# Substitutions in a minibinder against a Papaver pectinesterase inhibitor domain-containing protein

The target, from a Papaver pectinesterase inhibitor domain-containing protein: MAISSNKNSLISLLVLLFTLSGSTATTDKRHIDVAKVCSLVKDKDYCSNILVAYADIYWLDVKDVGTIFINEATYRAEDAINKLMDLIPKARGALKSNLTHYNQFYMSFLQTDKRNLSELLGKQDYIGLNREVGILAKHAIHCEESFKSVPSPLTLQNSDFFNSIDMISAFSYLLIHQ

The starting minibinder, 71 residues long: SRAFKDFLLAALDWAFEDTPETLAELARQASKVSREERREGIEKVYRHLEALGLPELAERFREEATRIVLP

In silico complex, binder last:
Amino acid sequence: MAISSNKNSLISLLVLLFTLSGSTATTDKRHIDVAKVCSLVKDKDYCSNILVAYADIYWLDVKDVGTIFINEATYRAEDAINKLMDLIPKARGALKSNLTHYNQFYMSFLQTDKRNLSELLGKQDYIGLNREVGILAKHAIHCEESFKSVPSPLTLQNSDFFNSIDMISAFSYLLIHQ
Amino acid sequence: SRAFKDFLLAALDWAFEDTPETLAELARQASKVSREERREGIEKVYRHLEALGLPELAERFREEATRIVLP
Repeated sequence: MAISSNKNSLISLLVLLFTLSGSTATTDKRHIDVAKVCSLVKDKDYCSNILVAYADIYWLDVKDVGTIFINEATYRAEDAINKLMDLIPKARGALKSNLTHYNQFYMSFLQTDKRNLSELLGKQDYIGLNREVGILAKHAIHCEESFKSVPSPLTLQNSDFFNSIDMISAFSYLLIHQ
Repeated sequence: SRAFKDFLLAALDWAFEDTPETLAELARQASKVSREERREGIEKVYRHLEALGLPELAERFREEATRIVLP
């Protein structure tokens, strides 16, 4: 059965609508040098380990790389919350107050901040992305410093979260300055 | 286990933000764990909410989550 002119007109309209959406939708198809991200971070070993875990990351476009980094920060926040579910019921006094504060911090990240980061990435707002992760990084460092005793029960989780958002900071910095 | 951790996170998310989306995710993650794991996870989230100083939320969560995932 021959394809009707109505089907050809529909295909042409769909191609036009897709082309208009694709032409007006801004996507950043640039290739970022992800190895250069690791040259800018504080913990280069953490960064290297993430890149090794994602074999194809060197060939991905900016949006896909940024998405991987936001997902890594999400996994670190989830791990922290799971640890806090073990810690908070057993904690007392100032320790419990500090842990409760970071429970609120990580829950806010999971419920709100990760979406904001993804939106900024999708809009190619790399200045906004860099600013937002700078705020998050400050909070993560402050959590570690607010535990005066050594070791902190969250030291590993806070360090991993900081290192994950430090990669986003380096990533957005490179995009701003290239 | 990863499935159990995902169930805990879905339950905690639903406890703080009761929406059709978080409810659907709770039900979806519950289907991936055993009935015993659902009971254990509800108790763990309950104790966490109590420890946060949210006893009314903890009781509502336990009652409602039990009805949803331990019928």

The site is a helical surface of the target, where nonpolar Ile81, Met85, Ile88 and Met107 lie among polar residues such as Glu78, Asn82, Asp86, Asn103 and Gln111. The binder meets it with helices 1 and 3. Every structure and outcome here is a computed prediction, and none comes from an assay. Each design is made from, and compared with, the best so far, called the incumbent.

1. Does H48L raise predicted binding? It doesn't; it lowers it sharply. In helix 3, the binder's His48 rests against the target's Met85 and Ile88 and hydrogen-bonds to Asn103. Leucine offers nonpolar bulk but cannot make that bond. This may explain the loss, although the variant cannot be placed reliably on the target.

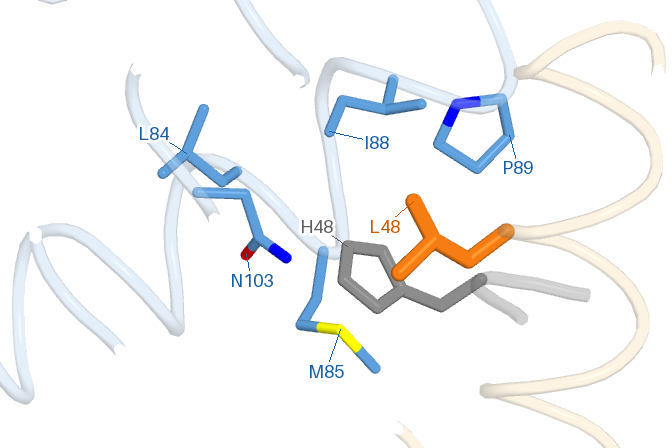
H48L, with the old side chain gray, the new one orange and target residues, including Met85, Ile88 and Asn103, blue. Here and below, any dashes link polar atoms that lie close in one sampled model; the text goes by what most predictions agree on, which may be fewer bonds.

2. Would swapping the incumbent for the L9Y design improve our binder? No, it is a predicted setback. The binder's Leu9, in helix 1, lies against the target's Glu78 and Ile81. Tyrosine's ring may be too large for that space, but its contacts are uncertain.

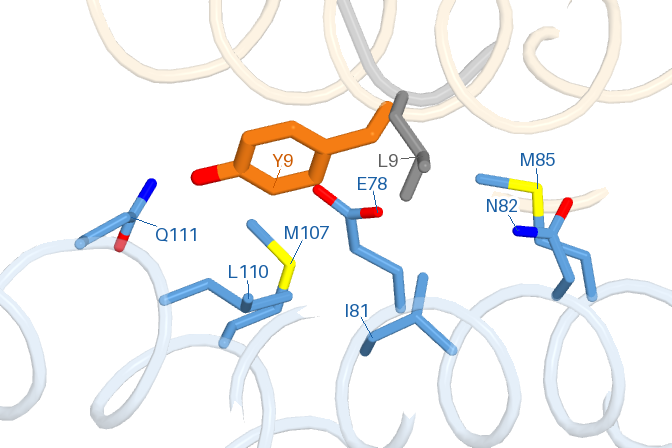
L9Y among the target's Glu78, Ile81 and Leu110.

3. Do L9N and H48L together cost us anything? Yes, much of the predicted binding is lost. The pair puts a polar amide where leucine meets the target's Ile81, and again removes the hydrogen bond to Asn103. No dependable arrangement emerges, and since H48L is very damaging alone, the effect of L9N cannot be separated out.

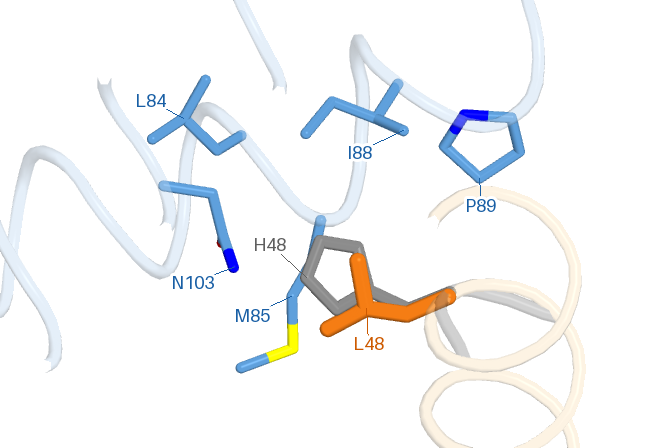
H48L overlaid on the incumbent's pose, near the target's Met85, Ile88 and Asn103.

4. Does the design with E17N and H48Q hold the target more tightly? Seemingly not; its modelled grip loosens greatly. The binder's Glu17, in a loop, only grazes the target's Gln111, whereas His48 is well engaged. Glutamine can hydrogen-bond but may not reproduce the ring's fit. With both changed and no trustworthy pose, the cause stays open.

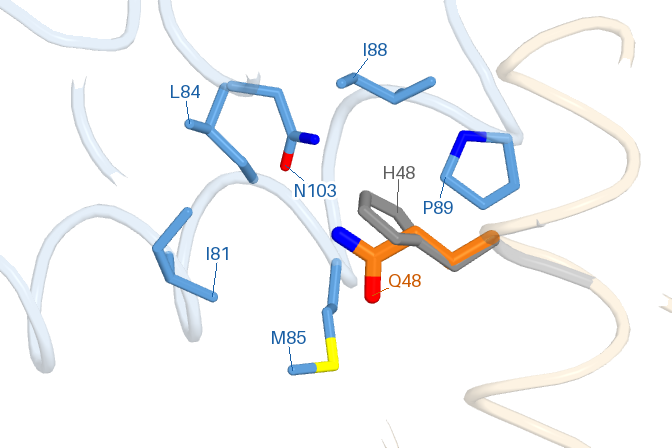
H48Q overlaid on the incumbent's pose, near the target's Met85, Ile88 and Asn103.

5. Does the L12V design bind less well than the incumbent? Yes, far less well, by prediction. In helix 1, the binder's Leu12 touches the target's Met85 and Met107. The shorter valine probably cannot reach across these methionines, though the model gives no firm placement to confirm it.

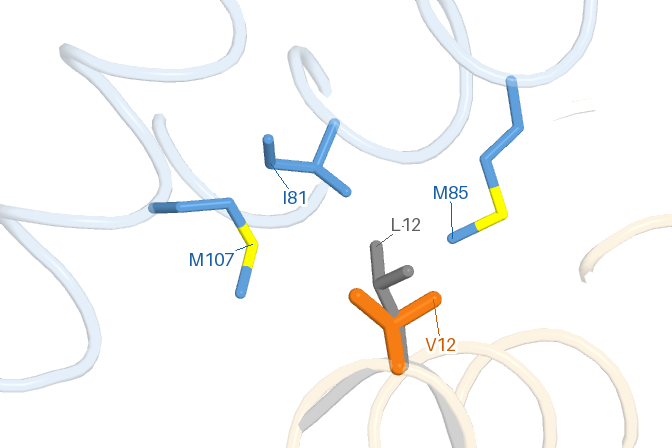
L12V superimposed on the incumbent's pose, beside the target's Ile81, Met85 and Met107.

6. Should R47I with A51V count as a gain of binding? No, the design is predicted to lose heavily. In helix 3, the binder's Arg47 merely brushes the target's Pro89, while Ala51 sits against Ile88 and Pro89 and hydrogen-bonds through its backbone to Lys96. Valine could crowd that close approach, but the new contacts are unresolved and neither substitution is tested alone.

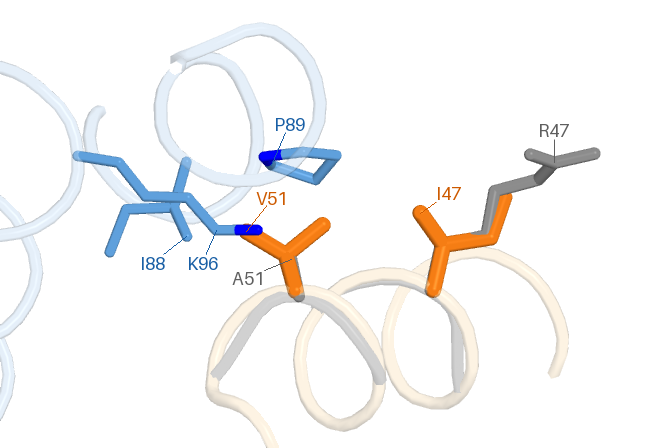
A51V and R47I overlaid on the incumbent's pose, with the target's Ile88, Pro89 and Lys96.

7. Does L8H raise predicted binding? It doesn't; binding falls steeply. The binder's Leu8, in helix 1, leans on the target's Met85. A rigid, polar ring may fit poorly against that methionine, although the complex is too uncertain to show how.

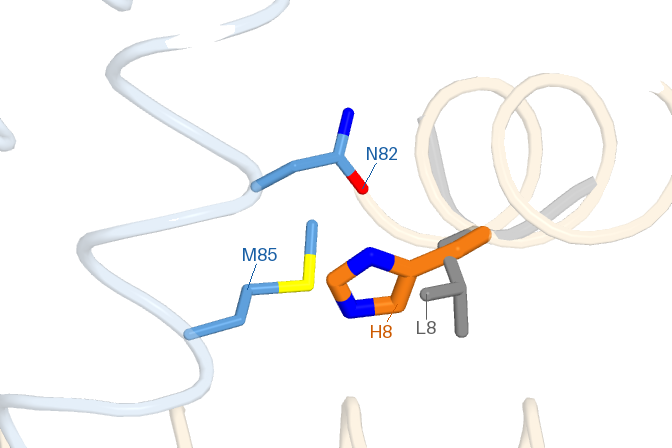
L8H laid onto the incumbent's pose, beside the target's Asn82 and Met85.

8. Would trading the incumbent for the design with L9W and R47S be an improvement? No, it is a large predicted setback, with no reliable pose. Serine replaces an arginine that hardly meets the target, while tryptophan brings a large ring to the spot facing the target's Glu78 and Ile81. Crowding there would agree with L9Y, but R47S may contribute.

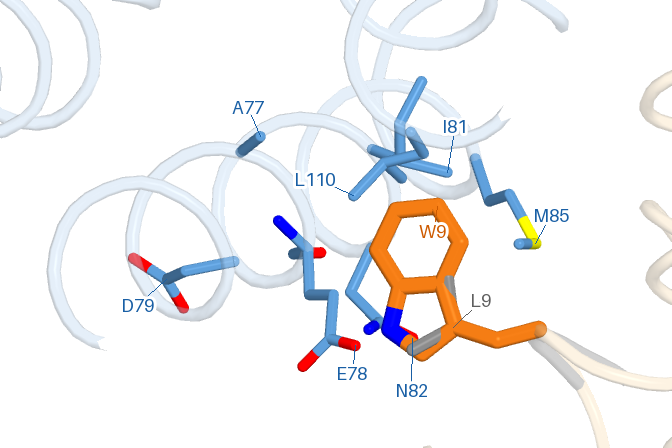
L9W overlaid on the incumbent's pose, near the target's Glu78, Ile81 and Asn82.

9. Do L8E and R47I cost us anything? There is no cost; predicted binding holds about level, and the incumbent stays. The binder's Glu8 keeps leucine's contact with the target's Met85, and Ile47 settles against Pro89. Position 8 apparently need not be nonpolar. Tolerance of R47I here also points toward A51V as the trouble in design 6.

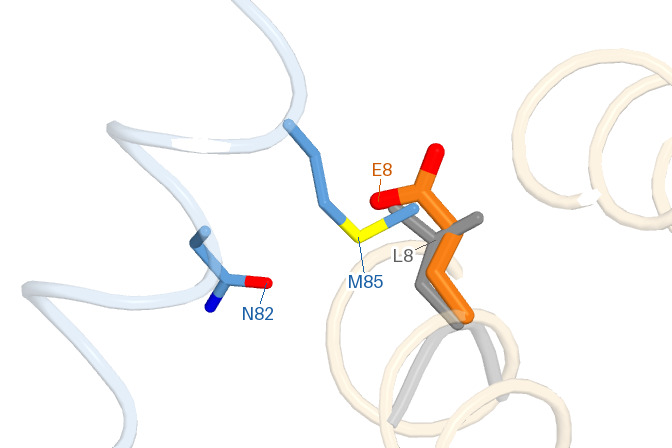
L8E beside the target's Asn82 and Met85.

10. Does the L52D design hold on more tightly? Seemingly not; its computed grip is much looser. In helix 3, the binder's Leu52 nestles against the target's Ile88, Thr100 and Asn103. Aspartate's contacts cannot be established, but it probably gives up nonpolar packing and puts a charge where water has limited access.

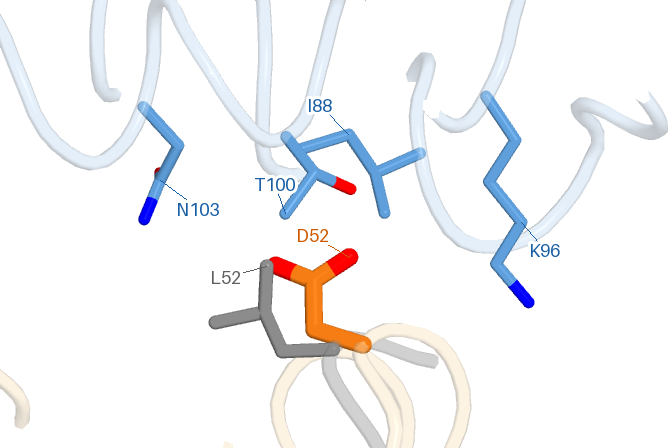
L52D superimposed on the incumbent's pose, with the target's Ile88, Thr100 and Asn103.

11. Does the design with D6R and L8N bind less well than the incumbent? No, it is predicted to bind better, and both substitutions carry forward. In helix 1, the binder's Asp6 has no steady partner, whereas Arg6 hydrogen-bonds to the target's Tyr75 and forms a salt bridge with Glu78. The binder's Asn8 keeps the Met85 contact and adds a hydrogen bond to Asn82. Elsewhere, the binder's Arg2 now lies against Tyr75 and bonds to its backbone, though close to the target's like-charged Arg76, and the binder's Leu52 loses touch with Thr100. Better polar pairing plausibly explains the gain, but neither substitution can be credited alone.

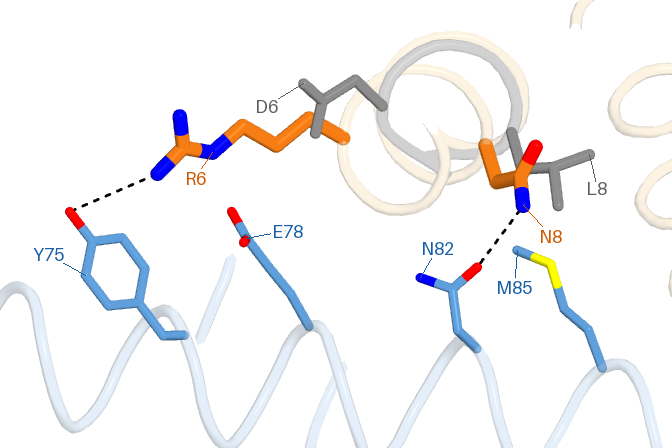
L8N and D6R with the target's Tyr75, Glu78, Asn82 and Met85.

12. Should R6W be considered a gain-of-binding substitution? No, it loses predicted binding. Tryptophan touches the target's Glu78 but gives up arginine's salt bridge and its hydrogen bond to Tyr75. The binder also loses the hydrogen bonds from its Arg2 to Tyr75 and its Asn8 to Asn82, and the packing of its Lys5 against Asp79. Charge and hydrogen bonding seem to suit this position better than aromatic bulk.

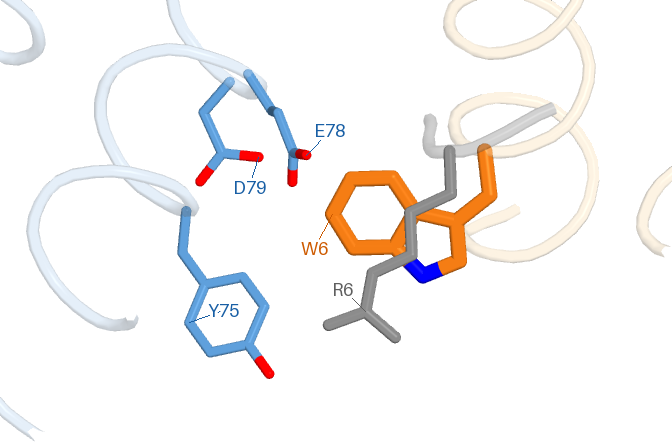
R6W beside the target's Tyr75, Glu78 and Asp79.

13. Does L12E raise predicted binding? It doesn't; it lowers it greatly, leaving no credible pose. Glutamate brings a charge to where the binder's Leu12 meets the target's Met85 and Met107. Taken with L12V, this suggests that the position needs both reach and nonpolar character.

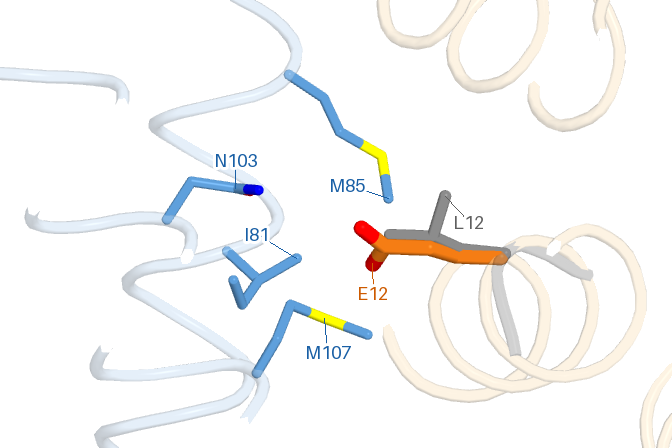
L12E laid onto the incumbent's pose, near the target's Ile81, Met85 and Met107.

14. Would swapping the incumbent for the L9V design improve our binder? Yes, it is a large predicted improvement, and L9V carries forward. The incumbent's Leu9 touches the target's Glu78, Ile81 and Leu110. Valine keeps Glu78 and Ile81, and the binder's His48 gains contact with Leu84. A smaller side chain may let the helices seat better, consistent with the losses in the designs carrying tyrosine or tryptophan here.

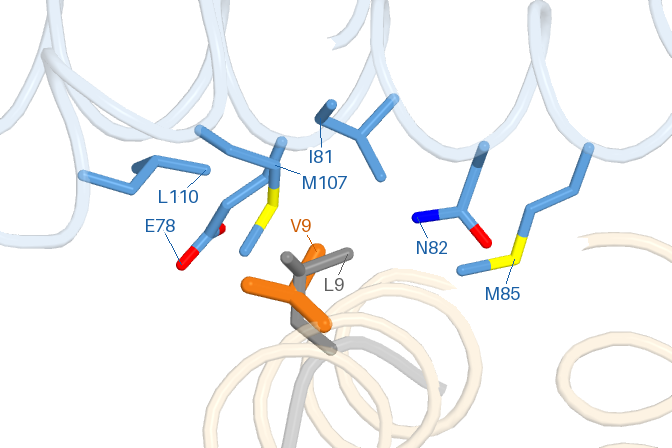
L9V among the target's Glu78, Ile81 and Leu110.

15. Does D13I cost us anything? No, it gains predicted binding and is kept. In helix 1, the binder's Asp13 hydrogen-bonds to the target's Gln111. Isoleucine trades that bond for packing against Leu110 and Gln111, while the binder's Arg6 gains packing against Tyr75 and its Phe16 regains contact with Met107. Covering this partly nonpolar patch appears to be worth more than the hydrogen bond.

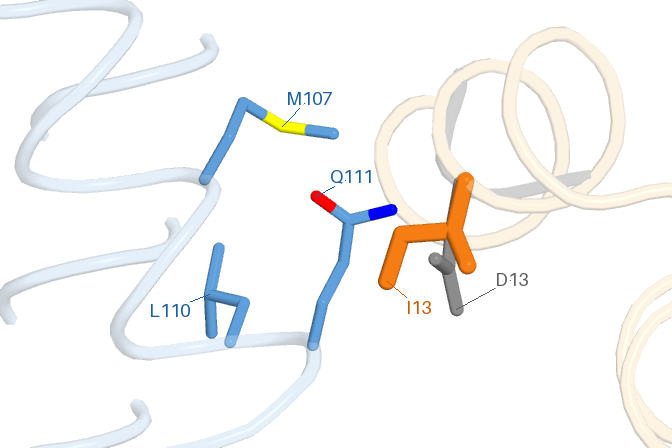
D13I beside the target's Met107, Leu110 and Gln111.

The best design overall carries D6R, L8N, L9V and D13I, and is predicted to bind far better than the start, with a confidently modelled interface: SRAFKRFNVAALIWAFEDTPETLAELARQASKVSREERREGIEKVYRHLEALGLPELAERFREEATRIVLP

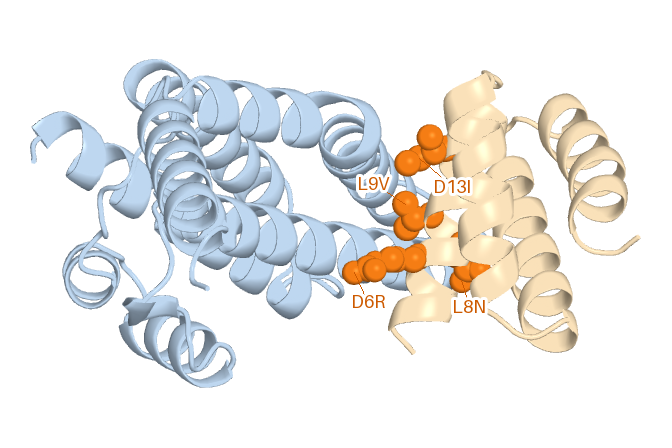
The final complex, with the target pale blue, the binder pale orange and the side chains that differ from the start as orange spheres.

The predictions favor a binder that covers the target's nonpolar residues with side chains of well-matched size. On helix 1, that means a compact valine at position 9 against Ile81, leucine at 12 across Met85 and Met107, and isoleucine at 13 against Leu110. On helix 3, they favor keeping His48, which combines packing with a hydrogen bond to Asn103, nonpolar Leu52 against Ile88, and probably the small Ala51.

Around that core, they favor polar partners: arginine at 6 for the target's Glu78 and, in its company, asparagine at 8 for Asn82. The binder's Arg2, Lys5 and Lys44 also form salt bridges with the target's acidic residues, though no substitution tests them. The changes to avoid, by prediction, are aromatic rings at 6, 8 or 9, a shorter or acidic side chain at 12, aspartate at 52, and the loss of histidine at 48.